# Nanobody substitutions against an Actinophytocola DUF1508 protein

The target was a DUF1508 domain-containing protein from Actinophytocola, or possibly one domain of it.

Target sequence: MTPRFRFRRLPDGTIGWMLLGGNNRLIGMAATGSPTPAKAVSGAERAREVVATADITFMVADDRLWYWRIHDAGVLIAVSASGFARRLDALRAAKRFIRAATTAHVQLGVVTVPDRVRERPGPSRTGTR

Starting nanobody, numbered sequentially along its chain: QVQLQESGGGLVQAGGSLRLSCAASGTTPGFFTMGWYRQAPGKERELVAGILLGGSTNYADSVKSRFTISRDNAKNTVYLQMNSLKPEDTAVYYCAAVALGENFKDYWGQGTQVTVSS

Predicted structure:
């Protein structure tokens, strides 16, 4: 499966890009949202252009897992979708993100956050209901 | 497992103020983005305000200058200060969040009622 950028509306009302790899696995996501779909697409295209020269940093969160972060000229542009038990695994995942991002195509369409209170048709993992 | 719980709703006269809080329970890597939505009877759920991890905020036009969203990352808590309330602000208010590093997983609270009387 070819790597691809997809877009979703975030709870803050902005649109963020997501990078998906094989088996529809979410590899990483934009650190900031965009006010319009067109700007979110431009943001993904810019990330594709710059990730090869980006800086990789790491954080350990309260869950005791390592998360990678990617900076372009000091500006945070991408964050990991998953946490990792070891820093080296997070580093390998960040490099995998960079490789995938440089070859990814843009898949148009914005996935929206559910906007209705009535019964959810898919009761699996959505919020209250 | 992570759950979001809203608090601070209630009945208030027009022109009054309320402060909503939304706290996460459970162990989480933190939240990438958090926001408030509302739904009035017979209407669709709409965005009220959102805040990103870096502090950038976004507001619906109908609430700009009257509402302020803020977050406390250490407590995984988001707040909505609502000033100059109007009867049209009456709704159930929902907290929503995307957890950092959980494959874009959404969390939603159960809602808190805000009622603004004339």
């Amino acid at each position: 499966m070819t790597p691809r950028f997809r877009f979703r509306r975030l709870p803050d009302g902005t649109i963020g890009w997501m990078l998906l790899g094989g088996n529809n696995r979410l590899i990483g996501m934009a650190a900031t949202g965009s006010p319009t779909p067109a700007k979110a697409v431009s943001g993904a295209e810019r990330a594709r252009e710059v990730v090869a020269t980006a800086d990789i940093t790491f954080m350990v969160a309260d869950d005791r897992l390592w998360y990678w972060r990617i900076h372009d000229a000091g500006v945070l542009i991408a964050v990991s979708a998953s946490g990792f038990a070891r820093r080296l695994d997070a580093l390998r995942a960040a490099k995998r993100f960079i490789r995938a991002a440089t070859t990814a195509h843009v898949q148009l369409g914005v996935v929206t956050v559910p906007d209705r209170v009535r019964e959810r048709p898919g009761p699996s993992r959505t919020g209250t209901r | 497992q992570v759950q979001l719980q809203e608090s601070g709703g209630g009945l208030v006269q027009a022109g009054g103020s309320l402060r909503l809080s939304c706290a996460a329970s459970g162990t989480t890597p933190g939240f990438f983005t958090m926001g408030w939505y509302r739904q009035a009877p017979g209407k669709e759920r709409e965005l009220v305000a959102g805040i990103l991890l870096g502090g950038s905020t976004n507001y619906a036009d109908s609430v700009k200058s009257r509402f302020t969203i803020s977050r406390d990352n250490a407590k995984n808590t988001v707040y909505l200060q609502m000033n100059s309330l109007k009867p049209e602000d009456t709704a159930v208010y929902y907290c929503a969040a995307v957890a950092l590093g959980e494959n874009f997983k959404d969390y939603w609270g159960q809602g808190t009622q805000v009622t603004v009387s004339s």

All structures and outcomes here were computed, with the effect of each substitution inferred from a predicted complex rather than measured.

## Variant 1: T33I and G101L

Binder T33, in CDR1, rested against target L10 and P11, while G101, in CDR3, grazed target Y67 and S80 to G83. If T33I and G101L were made, the binder was predicted to bind worse, so the starting sequence remained the working design. The variant could not be placed reliably, and neither substitution could be blamed alone.

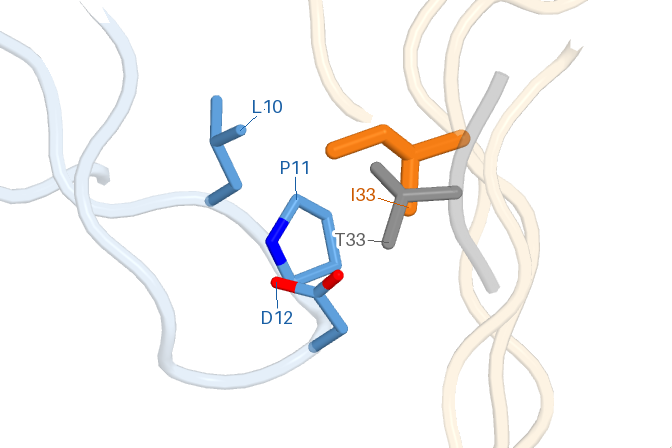
T33I beside target L10, P11 and D12, with the old side chain gray, the new one orange and target residues blue. The close-ups each come from a single predicted structure, whose polar contacts are dashed; the text goes by what most predictions agree on, which may be fewer bonds.

## Variant 2: P29L

Binder P29, in CDR1, lay against target Y67. The predicted effect of P29L was a looser hold, and the variant was set aside. No dependable binding geometry emerged, so contacts could not explain the loss.

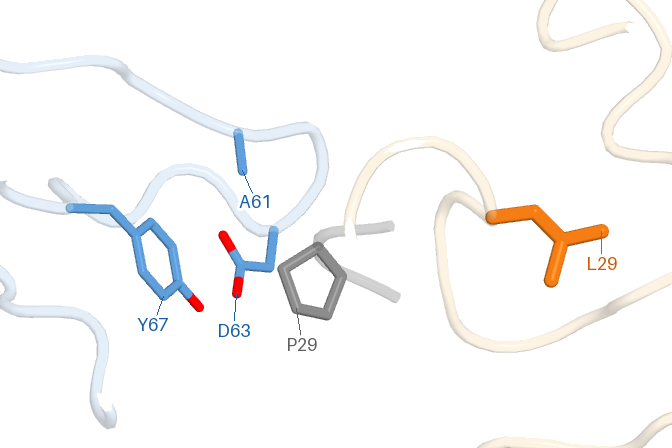
P29L laid onto the earlier design's pose, near target A61, D63 and Y67.

## Variant 3: F32L

The ring of binder F32, in CDR1, touched target L10, M29, A30 and A31. Upon F32L, the complex was predicted to form far more readily, and this became the working design. Leucine kept only the contacts with target M29 and A31. A smaller, still hydrophobic side chain may have fitted this nonpolar patch better, letting neighboring loops settle.

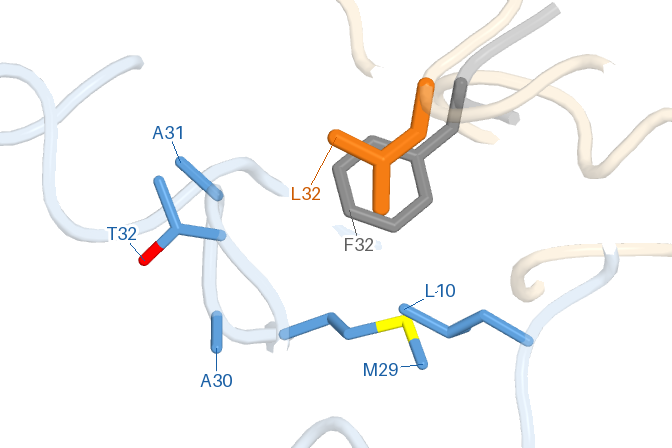
F32L with target L10 and M29 to T32.

## Variant 4: A97F

Binder A97, in CDR3, only brushed target P11. Given A97F, expected binding was greatly diminished, and alanine stayed. The phenylalanine found no steady partner, although binder N58 gained packing against target T14, and binder A96 against target P11. The bulky ring may have disturbed the base of CDR3, but the contacts alone did not explain the result.

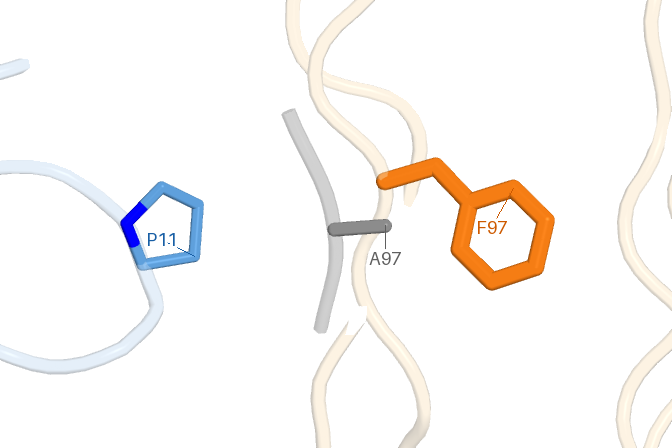
A97F near target P11.

## Variant 5: L52I, L100S and K105E

Binder L52, in CDR2, leaned on target D12 and T32. In CDR3, L100 touched target V79, and K105 had no consistent partner. If L52I, L100S and K105E were made, the binder was predicted to bind far worse, and none was kept. Its position on the target became uncertain. Lost hydrophobic packing at binder position 100 was one possible cause, inseparable from the other changes.

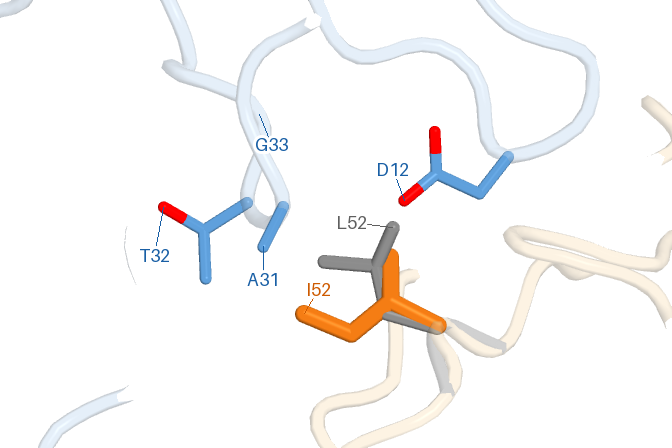
L52I superimposed on the earlier design's pose, with target D12 and A31 to G33.

## Variant 6: G50K and N103W

Binder G50, in CDR2, skimmed target D12, and N103, in CDR3, shared a backbone-to-backbone hydrogen bond with target A81. The change to G50K and N103W left the modelled hold much looser and was discarded. No convincing complex emerged. Both substitutions added bulk, and either could have crowded a place where the chains ran close.

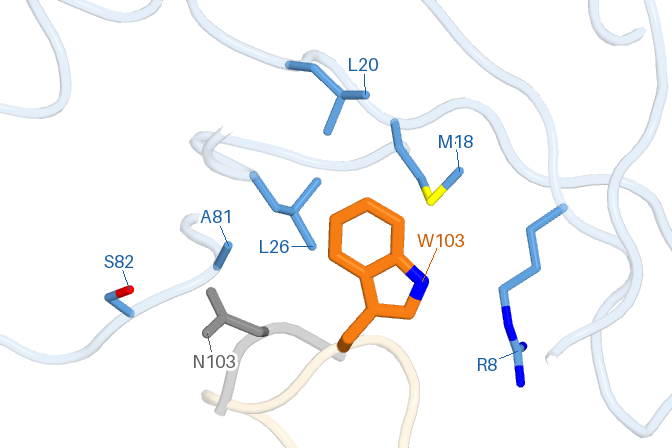
N103W among target R8, M18, L20, L26, A81 and S82.

## Variant 7: T28H

Binder T28, in CDR1, made marginal contact with target D62. Upon T28H, the complex was predicted to form less readily, so threonine remained. Histidine only grazed target A61, D62 and D63, gaining no firm interaction with this acidic stretch. These faint contacts gave no clear reason for the decline.

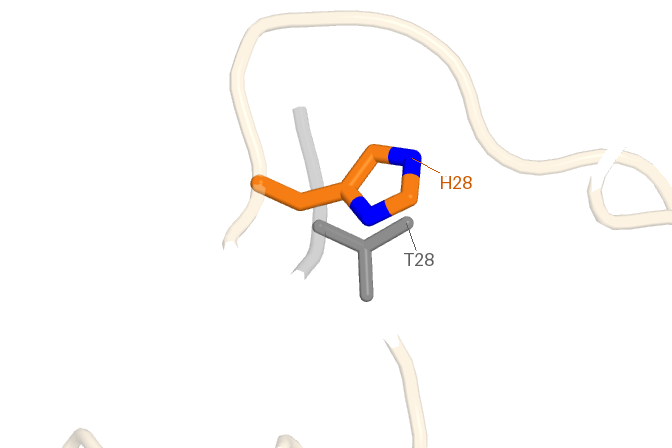
T28H, with no target residue close enough to be drawn.

## Variant 8: L52K, G101N and D106Y

Binder L52 touched target D12 and T32. In the working design's CDR3, G101 shared a backbone hydrogen bond with target S80, and D106 formed a salt bridge with target R8. Given L52K, G101N and D106Y, expected binding was sharply diminished, and the set was dropped.

The binder shifted. Its K52 formed a salt bridge with target D12, but Y106 traded the bridge to target R8 for packing against target R8, L10, P11 and V113. The backbone bonds from binder positions 101 and 103 also disappeared. These losses probably outweighed the new charge pair.

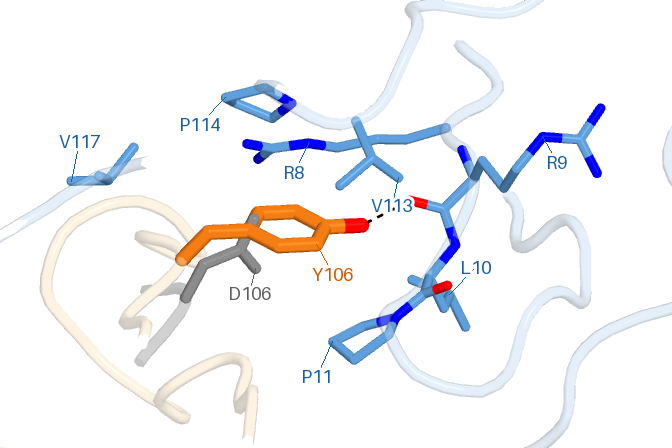
D106Y with target R8 to P11, V113, P114 and V117.

## Variant 9: F104G

Binder F104, in CDR3, nestled against target G28, M29 and V79 to A81, while its backbone hydrogen-bonded to target R8. If F104G was made, the binder was predicted to bind far worse, so phenylalanine was retained. Glycine preserved the hydrogen bond but lost all the packing. This suggested that the ring was a hydrophobic anchor, though added loop flexibility may also have mattered.

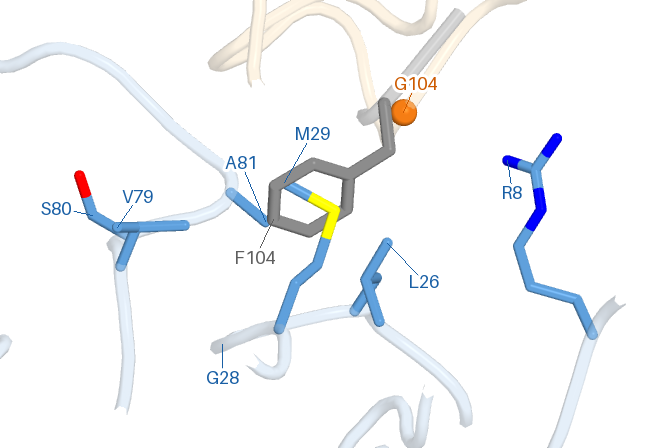
F104G with target R8, L26, G28, M29 and V79 to A81.

## Variant 10: G35W, G101N and D106F

Binder G35, in CDR1, lightly touched target P11, G101 bonded to the backbone of target S80, and D106 paired with target R8. The computed effect of G35W, G101N and D106F was a much looser hold, and the working design stood. No reliable placement was found. Phenylalanine could not supply the salt bridge, but replacing either glycine might also have caused crowding.

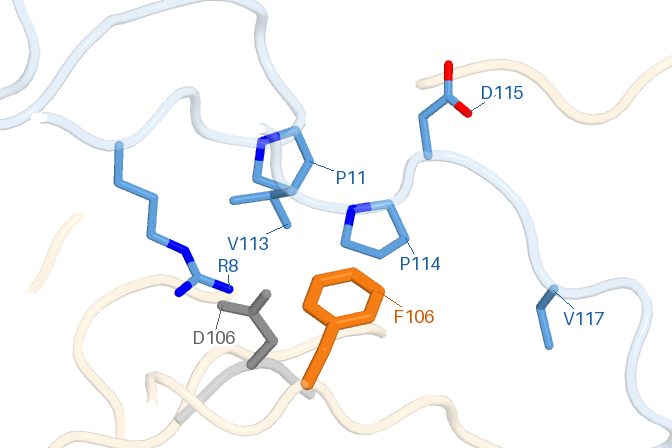
D106F near target R8, P11, V113 to D115 and V117.

## Variant 11: V98D

Binder V98, in CDR3, sat against target P11. Upon V98D, the complex was predicted to form far less readily, and valine stayed. The new contacts could not be assigned with confidence. Burying a carboxylate against proline's nonpolar ring would plausibly strip away its water without offering a compensating partner.

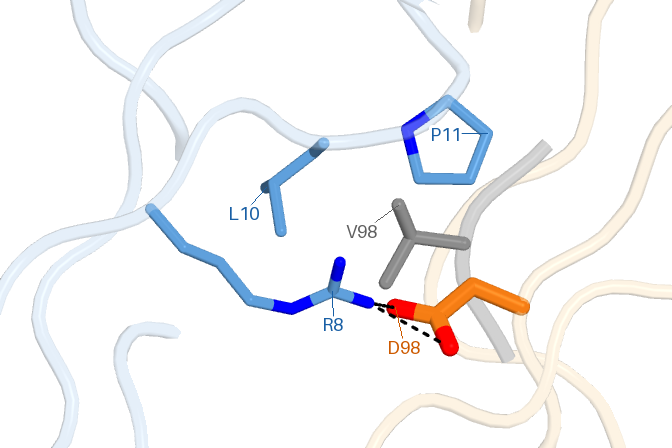
V98D beside target R8, L10 and P11.

## Variant 12: T33V and K105R

Binder T33 now touched target L10, while K105 had no steady contact. Given T33V and K105R, expected binding was improved, and both entered the working design.

Binder V33 met target L10, P11 and D12, R105 remained unengaged, and L52 lost its packing against target D12. Swapping threonine's hydroxyl for a methyl probably suited the target's leucine and proline at little cost in space, although a contribution from R105 could not be excluded. The earlier loss with T33I could have reflected either its extra bulk or the accompanying G101L.

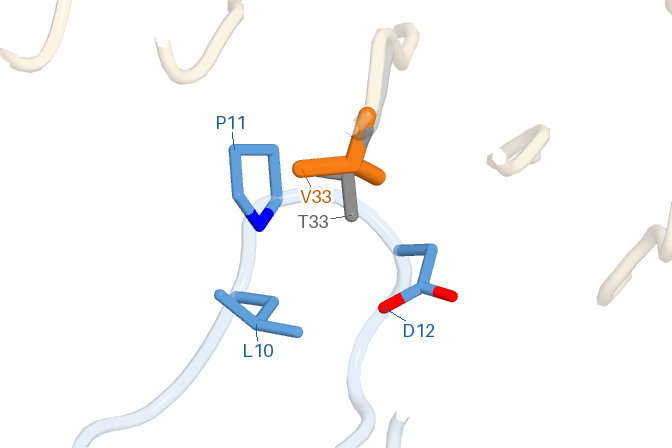
T33V beside target L10, P11 and D12.

## Variant 13: N58T, G101W and N103V

Binder N58, in CDR2, hydrogen-bonded to the backbone of target D12, while G101 and N103 made backbone bonds with target S80 and A81, respectively. If N58T, G101W and N103V were made, the binder was predicted to bind far worse, and all were rejected. The arrangement of the complex was left uncertain. Threonine may have been too short to keep its bond, or the CDR3 substitutions may have distorted the backbone pairing.

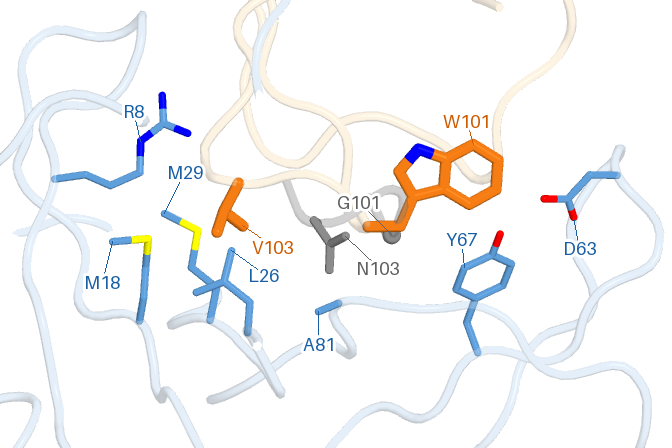
N103V and G101W overlaid on the earlier design's pose, with target R8, M18, L26, M29, D63, Y67 and A81.

## Variant 14: P29L, M34V and L52Q

Binder P29 rested on target Y67, M34 in CDR1 had no stable contact, and L52 touched target T32. The change to P29L, M34V and L52Q made the predicted hold tighter, and all were carried forward.

The binder repositioned, with L29 reaching target A61 as well as Y67, V34 brushing target D12, and Q52 hydrogen-bonding to the backbone of target G33. Binder T28 replaced T27 against target D63, and binder D106 gained contact with target P11. Glutamine's amide offered a bond that leucine could not, which may have helped. Since P29L alone had fared worse in the starting sequence, its effect either depended on context or was outweighed here.

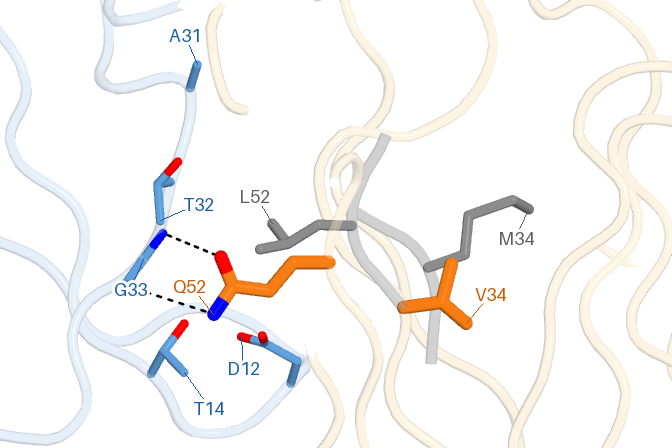
L52Q and M34V with target D12, T14 and A31 to G33.

## Variant 15: T28I, F104G and R105P

Binder T28 lay against target D63, F104 touched target R8, L10, M18, L26 and M29, and R105 had no regular partner. Upon T28I, F104G and R105P, the complex was predicted to form far less readily, leaving the working design unchanged.

The binder moved, with I28 disengaged and G104 left with only glancing contacts. Binder P105 met target D115 and R116, and other contacts appeared, including a hydrogen bond from binder Q52 to target D12. Removing the ring was a likely contributor, given the result for F104G alone.

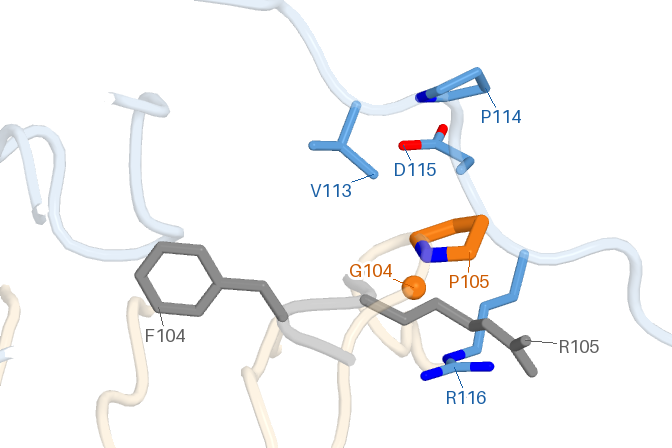
F104G and R105P near target V113 to R116, with the old binder laid onto the new pose.

## The final design

The best design was variant 14, carrying P29L, F32L, T33V, M34V, L52Q and K105R. Its interface was confidently modelled, and it was predicted to bind far better than the starting nanobody.

Final sequence: QVQLQESGGGLVQAGGSLRLSCAASGTTLGFLVVGWYRQAPGKERELVAGIQLGGSTNYADSVKSRFTISRDNAKNTVYLQMNSLKPEDTAVYYCAAVALGENFRDYWGQGTQVTVSS

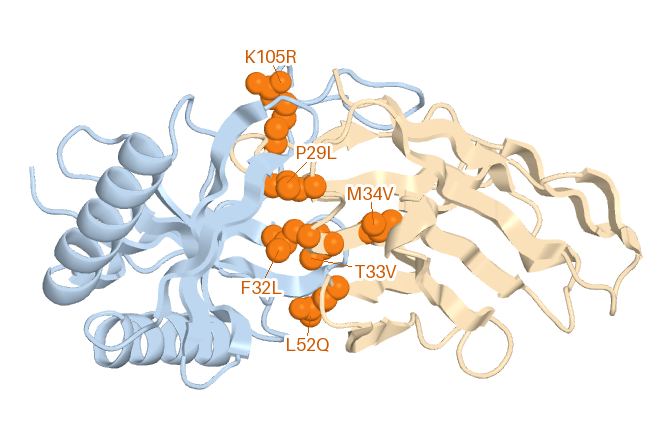
The whole final complex, with the target pale blue, the binder pale orange and side chains that differ from the start as orange spheres.

## What this target wants from a binder

The predictions favored compact nonpolar side chains, binder V33 and V98, around target L10 and P11, with binder Y37 and N58 hydrogen-bonding to the backbone of target P11 and D12. Single substitutions gave the clearest evidence, supporting leucine over phenylalanine at binder position 32, valine over aspartate at 98, and keeping the F104 ring against the hydrophobic surface around target M29.

With less certainty, because the substitutions came in groups, the predictions favored an acidic binder residue at 106 opposite target R8 and glutamine at 52 beside target G33. They also favored retaining binder G101 and N103, in the CDR3 stretch whose backbone paired with target A81. The changes to avoid were a bulky ring at binder position 97, a negative charge at 98, glycine at 104 and histidine at 28, along with, more tentatively, large replacements for binder G35 and G50.